The target is the copper chaperone PCu(A)C from Gammaproteobacteria bacterium SG8_31.

Target sequence: MRATLLLTATLLAVACSPSPEPGPPSIEGAWIREAPPGASMTAGYMTVENPGGKDIELVEVRSDDFESIELHVTVTEDGVARMRREDSVVVPAGGSVEFAPGGRHLMLFGQARPLAEGDSVQLVIGLADGTELRGTAAVVRGGHDHHDH

Starting binder sequence: MRRLLRDKELEIDESTNYREQARTPEGFVEFAKRQIERFLERYGGSGEDYEAAVRAARASATEDEESLEYLYLERIDPLFIILAELLQ

The two are predicted to dock like this:
Amino acid sequence: MRATLLLTATLLAVACSPSPEPGPPSIEGAWIREAPPGASMTAGYMTVENPGGKDIELVEVRSDDFESIELHVTVTEDGVARMRREDSVVVPAGGSVEFAPGGRHLMLFGQARPLAEGDSVQLVIGLADGTELRGTAAVVRGGHDHHDH
Amino acid sequence: MRRLLRDKELEIDESTNYREQARTPEGFVEFAKRQIERFLERYGGSGEDYEAAVRAARASATEDEESLEYLYLERIDPLFIILAELLQ
């Protein structure tokens, strides 16, 4: 009994110690489709990881290489795919959100310079809490590449 | 102004026909023509708009020997980009 109580108290003290903090949210595997010939806009893709204990909310995306960037989703209802702009995207605590062809995507408007396969674009994602995520997107021509590292 | 993509539906038929039609460059262009026609009927536009959009669809239609599912997904986003260009 007395030894068990001491062990229990020790375990409680250890449990009250600060744990290592989870890593910060991050942008992973970001890429932008090289704009189709004659188009003034293109699409971008990524995964946003959130290892922390609280939901995060993506509310803004920007880059110096584009006039504006919007969050969009393709949804299928009754065999019909519809594209909608989203004001924000929630990334659950301990989870991730994937932006992939045929699903969620970035719509990138008003390219500020020529962008071709192999070019890099800096992305900045604003969160609802006022913090920012930064990442680099590779420009990829068409759909010929498998988005490997 | 990009008003349409914010509050509008770009309606794409995802039936088995759509996936089969979009499996080749030629099939994608024929499917895209149908969607461009539906879009212009709904929102208005000229024969010049149609011809420009079809030209963009042809330029976006590439041959790729990847998996059929990837090729299908690869072409959905270019189609939305083409249709969004018609709103400018």
């Amino acid at each position: 009994m007395r030894a068990t109580l001491l062990l229990t108290a020790t375990l409680l003290a250890v449990a009250c110690s600060p744990s290592p903090e989870p890593g910060p949210p991050s942008i992973e595997g970001a890429w932008i489709r090289e704009a189709p010939p004659g188009a003034s806009m293109t699409a971008g893709y990524m995964t946003v990881e959130n290892p922390g204990g609280k939901d995060i909310e993506l509310v803004e995306v920007r880059s110096d290489d584009f006039e504006s960037i919007e969050l969009h989703v393709t949804v299928t209802e009754d065999g019909v795919a519809r594209m909608r702009r989203e004001d924000s995207v929630v990334v659950p605590a301990g989870g991730s959100v994937e932006f992939a062809p045929g699903g969620r995507h970035l719509m990138l408007f008003g390219q500020a310079r020529p962008l071709a396969e192999g070019d890099s674009v800096q992305l900045v994602i604003g969160l609802a809490d006022g913090t920012e995520l930064r990442g680099t997107a590779a420009v990829v021509r068409g759909g010929h590449d498998h988005h490997d590292h | 102004m990009r008003r349409l993509l914010r509050d509008k539906e770009l309606e794409i038929d995802e039936s088995t026909n759509y996936r089969e039609q979009a499996r080749t460059p030629e099939g994608f262009v024929e499917f895209a023509k149908r969607q461009i026609e539906r879009f212009l009927e709904r929102y208005g536009g000229s024969g010049e708009d149609y011809e420009a959009a079809v030209r963009a669809a042809r330029a976006s239609a590439t041959e790729d020997e990847e998996s059929l599912e990837y090729l299908y997904l690869e072409r959905i986003d270019p189609l939305f980009i083409i249709l969004a260009e018609l709103l400018q």

All structures and changes in binding described here come from computation, not measurement.

Round 1 swaps glutamine 88 to histidine at the binder's C-terminus, and the target is predicted to be bound about as well as before. Gln88 hydrogen-bonds to the target's Ser40 and lies against its Met41, while His88 keeps only the Met41 contact. That hydrogen bond appears to matter little. The starting design remains the incumbent, the best so far.

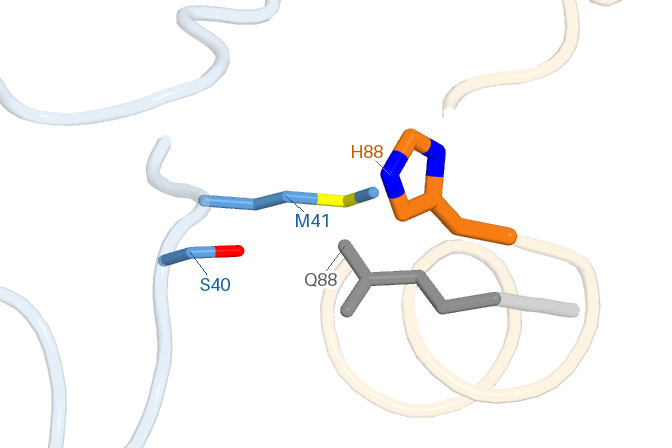
Glutamine 88 to histidine beside Ser40 and Met41, with the old side chain gray, the new one orange and target residues blue. The close-ups each come from a single predicted structure, whose polar contacts are dashed; a bond that most other predictions lack is treated as absent in the text.

Round 2 changes leucine 10 to glutamine in the binder's strand, and the predicted effect on binding is negative. Leu10 rests against the target's Met83, whereas the variant cannot be placed reliably on the target. A polar amide is probably a poor partner for the greasy methionine. Leu10 stays.

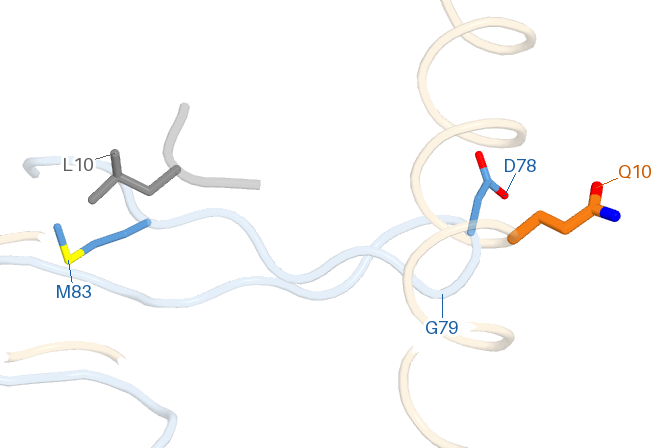
Leucine 10 to glutamine, overlaid on the earlier pose, with target Asp78, Gly79 and Met83.

For round 3, tyrosine 70 to arginine in the binder's fifth helix, the computed verdict is improved binding. Tyr70 leans on the target's Gly143, while Arg70 only grazes Gly143 and His144. Nearby, the binder's Tyr72 settles onto the target's Pro101 and Gly102, and its Leu73 onto Trp31, although its Glu74 loses a salt bridge to Arg33. The gain may come from the helix reseating, since the arginine itself touches so little. This variant becomes the incumbent.

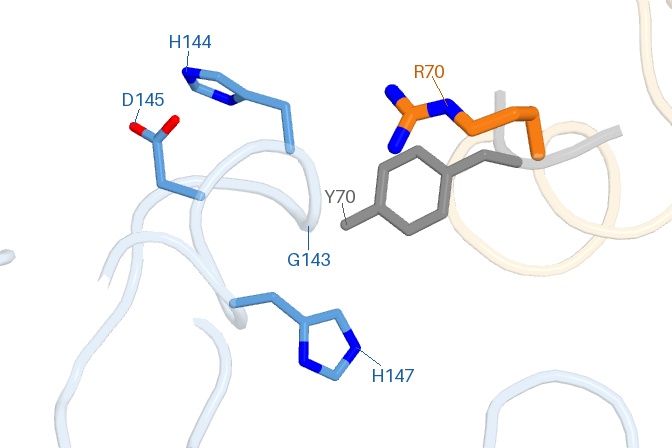
Tyrosine 70 to arginine near target Gly143, His144 and Asp145.

With tyrosine 72 to phenylalanine in round 4, the binder's modelled hold loosens. Tyr72, in the same helix, hydrogen-bonds to the target's Thr76 and covers Pro101 and Gly102. Phe72 finds no lasting contact, which suggests that the hydroxyl helps hold the ring in place. The swap is dropped.

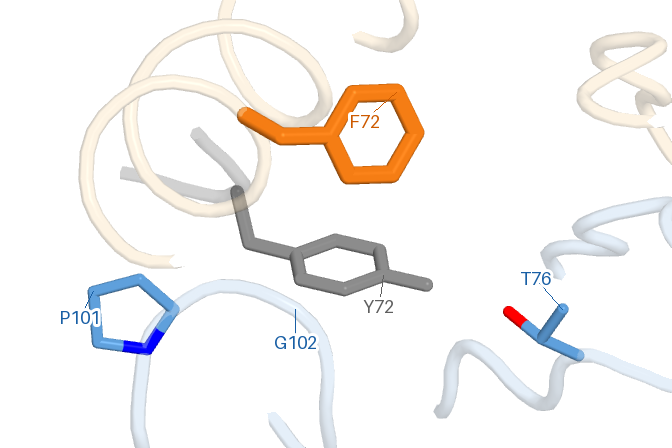
Tyrosine 72 to phenylalanine with target Thr76, Pro101 and Gly102.

The predicted outcome of round 5, glutamate 74 to lysine in the binder, is a loss of binding. Glu74 touches the target's Gly143 and hydrogen-bonds to its backbone. Lys74 instead makes a backbone hydrogen bond to the target's Arg33, and the binder's Tyr72 leaves Pro101 and Gly102. A positive charge so near an arginine is a plausible cause. Glu74 is retained.

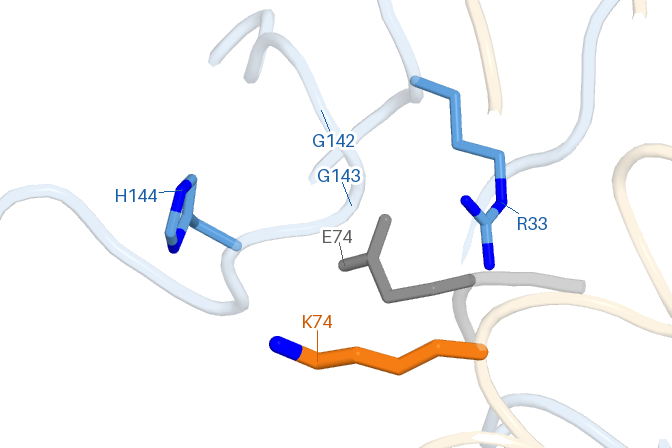
Glutamate 74 to lysine among target Arg33, Gly142, Gly143 and His144.

In round 6, isoleucine 12 to histidine lowers predicted binding sharply. Ile12 pairs the binder's strand with the target's Ala81, backbone to backbone, and the variant has no dependable pose. Histidine has the same backbone groups, so the likely loss is the branched, hydrophobic side chain that favors a strand. The incumbent stands.

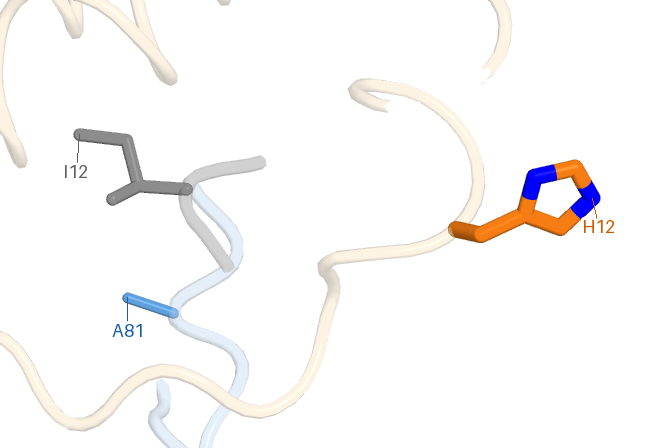
Isoleucine 12 to histidine, overlaid on the earlier pose, beside target Ala81.

Following glutamate 11 to glycine in round 7, the target is expected to be bound far more weakly. Glu11, also in the binder's strand, lies against the target's Val80 and Arg82 and forms a salt bridge with that arginine. With Gly11, no clear binding arrangement emerges. Glycine removes both charge and packing, and may also make the strand too flexible. It is discarded.

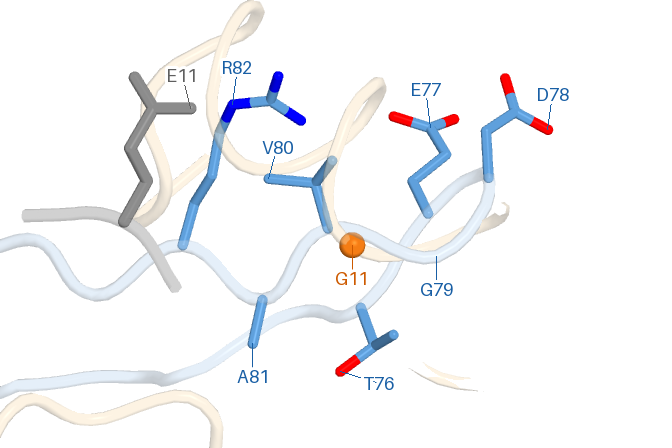
Glutamate 11 to glycine, overlaid on the earlier pose, with target Val80, Ala81 and Arg82.

Round 8 trims leucine 73 to alanine in the binder's fifth helix, and the computed effect on binding is positive. Ala73 gives up the leucine's contact with the target's Trp31 but keeps the Pro101 contact and a backbone hydrogen bond to Arg33. The neighboring Glu74 regains its salt bridge to Arg33 and reaches the target's Gly142. A smaller side chain may let the helix sit more comfortably. Ala73 joins Arg70 in the incumbent.

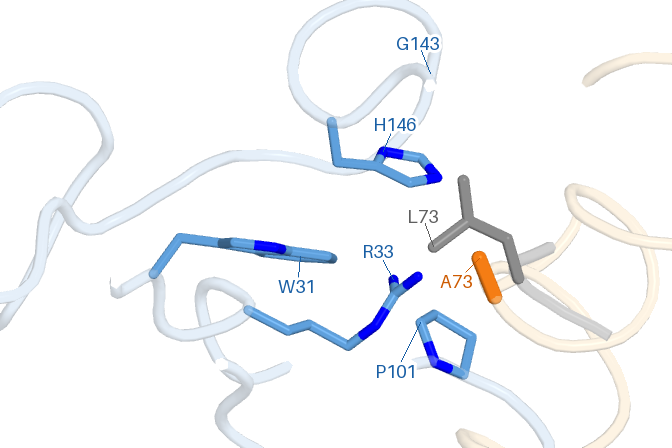
Leucine 73 to alanine with target Trp31, Arg33 and Pro101.

For round 9, glutamate 11 to arginine, the predicted verdict is much worse binding. The binder's salt bridge with the target's Arg82 gives way to like charges at close range, and the Val80 contact goes too. Together with the glycine result, this points to a need for negative charge here, beyond mere side-chain length. Glu11 stays.

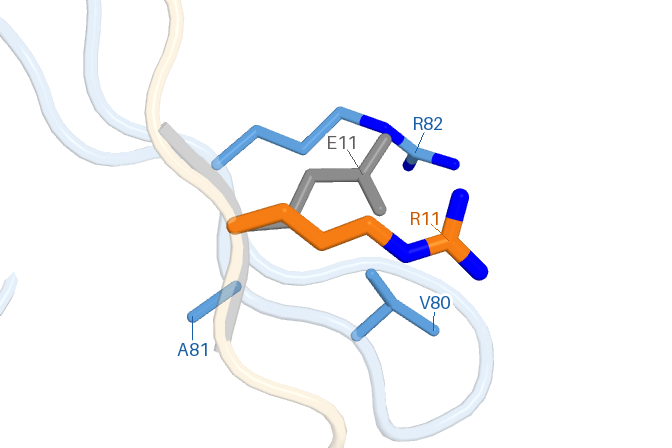
Glutamate 11 to arginine facing target Val80, Ala81 and Arg82.

With aspartate 77 to isoleucine in round 10, the binder's predicted grip loosens greatly. From the fifth helix, Asp77 hydrogen-bonds to the target's Tyr45 and the backbone of Gly102, while touching Pro101. The variant cannot be positioned with any certainty. An isoleucine side chain can make neither bond, probably leaving those polar groups without a partner. The swap is set aside.

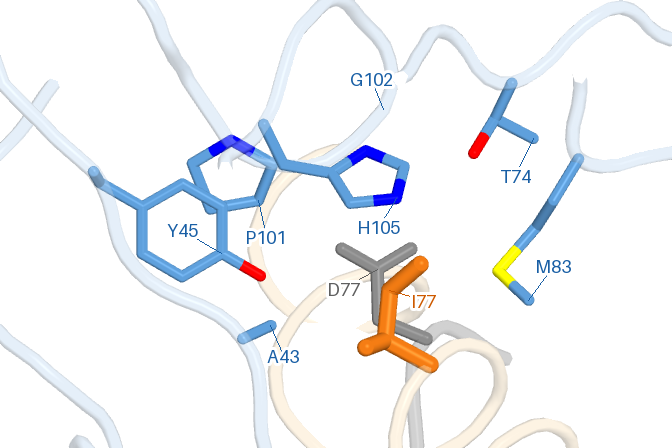
Aspartate 77 to isoleucine near target Tyr45, Pro101 and Gly102.

The modelled outcome of round 11, phenylalanine 80 to glutamate, is a large loss of binding. The binder's Phe80, a helical turn further on, spreads over the target's Thr74, Ala81, Arg82 and Met83. Glu80 keeps Met83, reaches Met107 and hydrogen-bonds to His72 and His105. Those bonds apparently cannot pay for losing the ring and bringing a charge among methionines. The incumbent is unchanged.

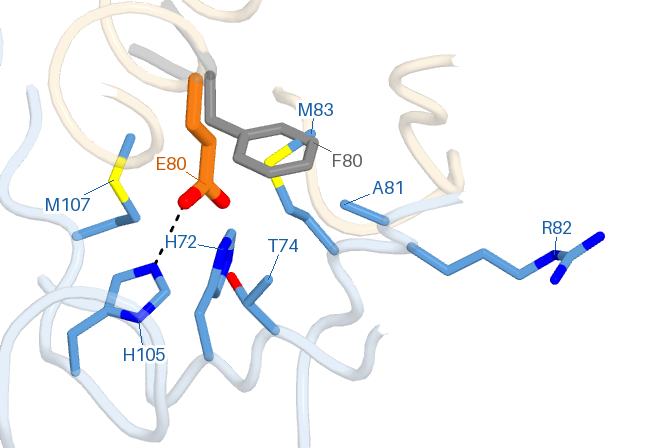
Phenylalanine 80 to glutamate with target His72, Thr74, Met83, His105 and Met107.

In round 12, leucine 10 to proline lowers computed binding steeply. Like leucine, Pro10 touches the target's Met83 and shares a backbone hydrogen bond with it. However, the binder shifts, its Glu9 leaving the target's Arg82 and its Glu74 losing the Arg33 salt bridge. Proline's rigid ring probably distorts the strand, so this position seems to need a suitable backbone shape as well as a nonpolar side chain. Leu10 is kept.

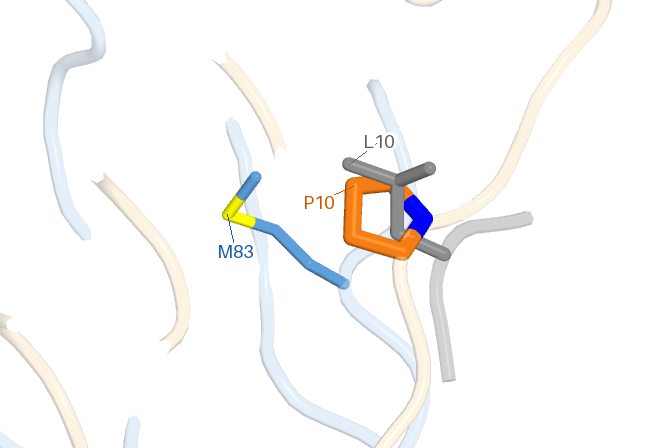
Leucine 10 to proline against target Met83.

Following tyrosine 72 to arginine in round 13, the target is predicted to be bound less well than by the incumbent. The binder's Arg72 hydrogen-bonds to the target's Thr76 but lacks the tyrosine's contacts with Pro101 and Gly102. Read alongside the phenylalanine swap, this suggests that ring and polar tip work best together. Tyr72 remains.

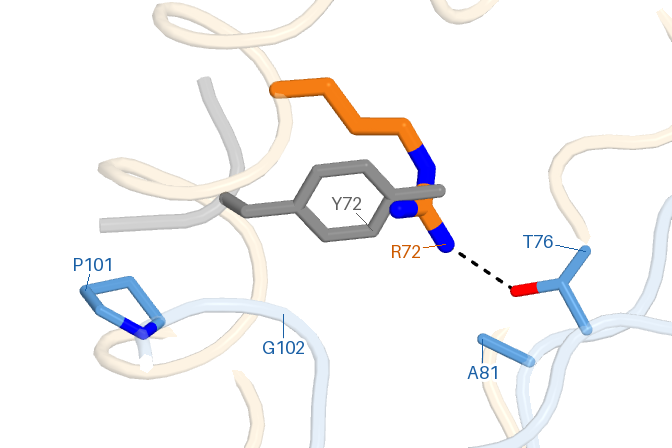
Tyrosine 72 to arginine with target Thr76, Pro101 and Gly102.

Round 14 enlarges alanine 84 to phenylalanine late in the binder's fifth helix, and the expected effect on binding is negative. Ala84 just brushes the target's Met41 and Met107, whereas Phe84 presses on both and on His72 and Met83. Elsewhere, the binder's Leu10 loses Met83 and its Glu74 loses the Arg33 salt bridge. The ring may wedge the partners out of alignment. It is not carried forward.

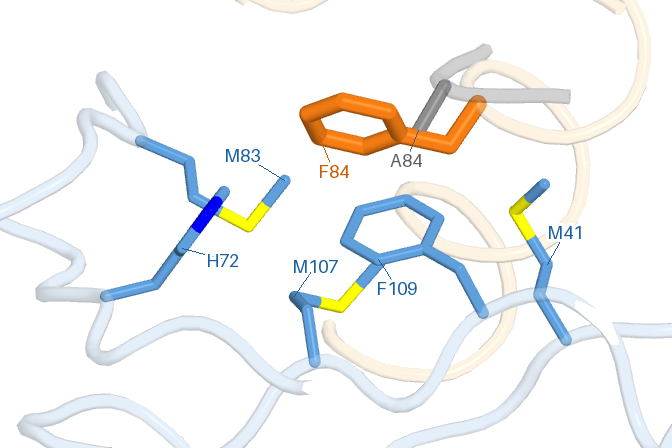
Alanine 84 to phenylalanine among target Met41, His72, Met83 and Met107.

For round 15, proline 78 to alanine, the modelled verdict is improved binding. The binder's Pro78 rests on the target's Arg33, which Ala78 scarcely reaches. The binder's Ala56 gains the target's Pro36 and its Glu74 gains Pro101, while its Leu10 and Tyr72 lose packing. These mixed changes do not explain the gain, but replacing a proline within a helix may relieve strain. Ala78 enters the incumbent.

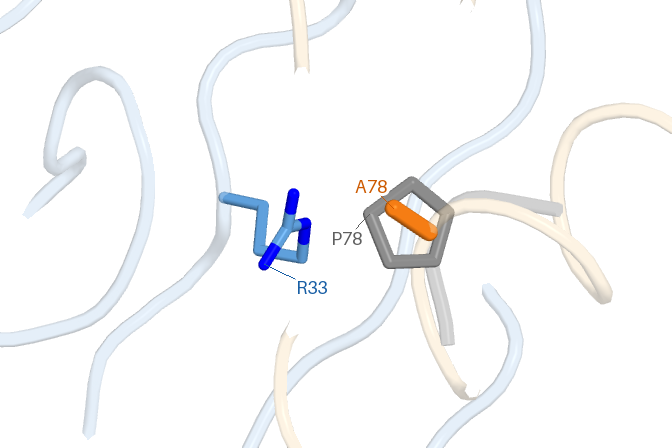
Proline 78 to alanine beside target Arg33.

With glutamate 14 to leucine in round 16, the binder's predicted hold tightens. In the loop after the binder's strand, both residues make a backbone hydrogen bond with the target's Gly79 and touch its Ala81. The contacts here are unchanged, but leucine is plausibly a better neighbor for alanine's methyl group than a charged glutamate. The swap is kept.

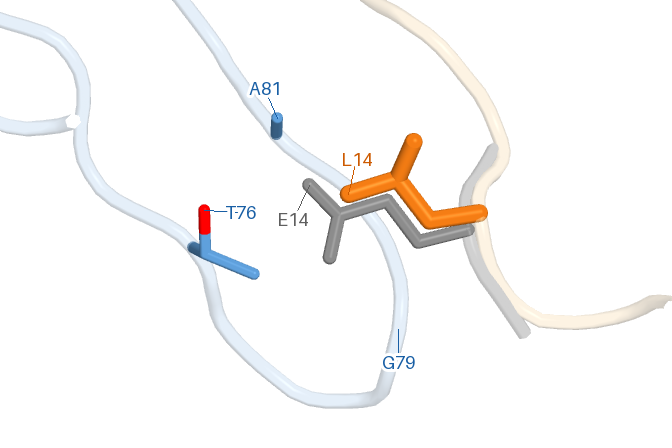
Glutamate 14 to leucine with target Thr76, Gly79 and Ala81.

The best design carries Leu14, Arg70, Ala73 and Ala78. It is predicted to bind far better than the start, with a confidently modelled interface.

Final binder sequence: MRRLLRDKELEIDLSTNYREQARTPEGFVEFAKRQIERFLERYGGSGEDYEAAVRAARASATEDEESLERLYAERIDALFIILAELLQ

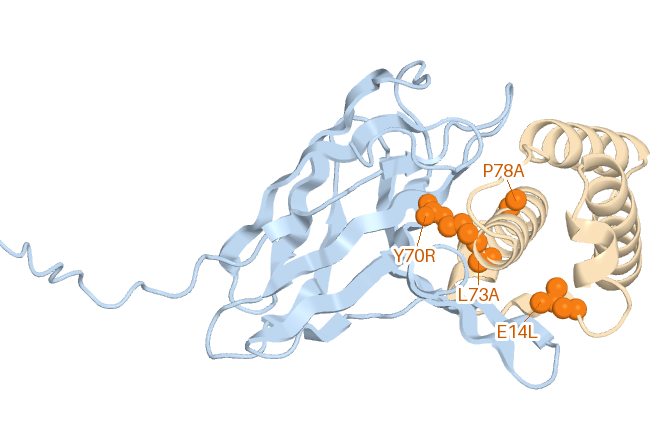
The final complex, with the target pale blue, the binder pale orange and side chains that differ from the start as orange spheres.

The predictions favor a binder that pairs a strand with the target's Gly79 to Met83 and lays a helix alongside. On that binder strand, they favor leucine at 10, isoleucine at 12 and an acid at 11 facing the target's Arg82, with a nonpolar residue at 14 against its Ala81.

On the helix, they favor Asp77 for hydrogen bonds to the target's Tyr45 and Gly102, and aromatic Phe80 over its Thr74 and Met83. The binder's Ile81 and Glu85, never varied, add nonpolar packing around the target's Met41 and hydrogen bonds at Ser40. Small alanines suit binder positions 73, 78 and 84, arginine is preferred to tyrosine at 70, and tyrosine does best of those tried at 72, although its contacts come and go.

The predictions disfavor positive charge at binder positions 11 and 74, glycine or proline in the strand, polar replacements at 10, 12 and 80, a hydrophobic one at 77, and extra bulk at 84, even when it adds contacts.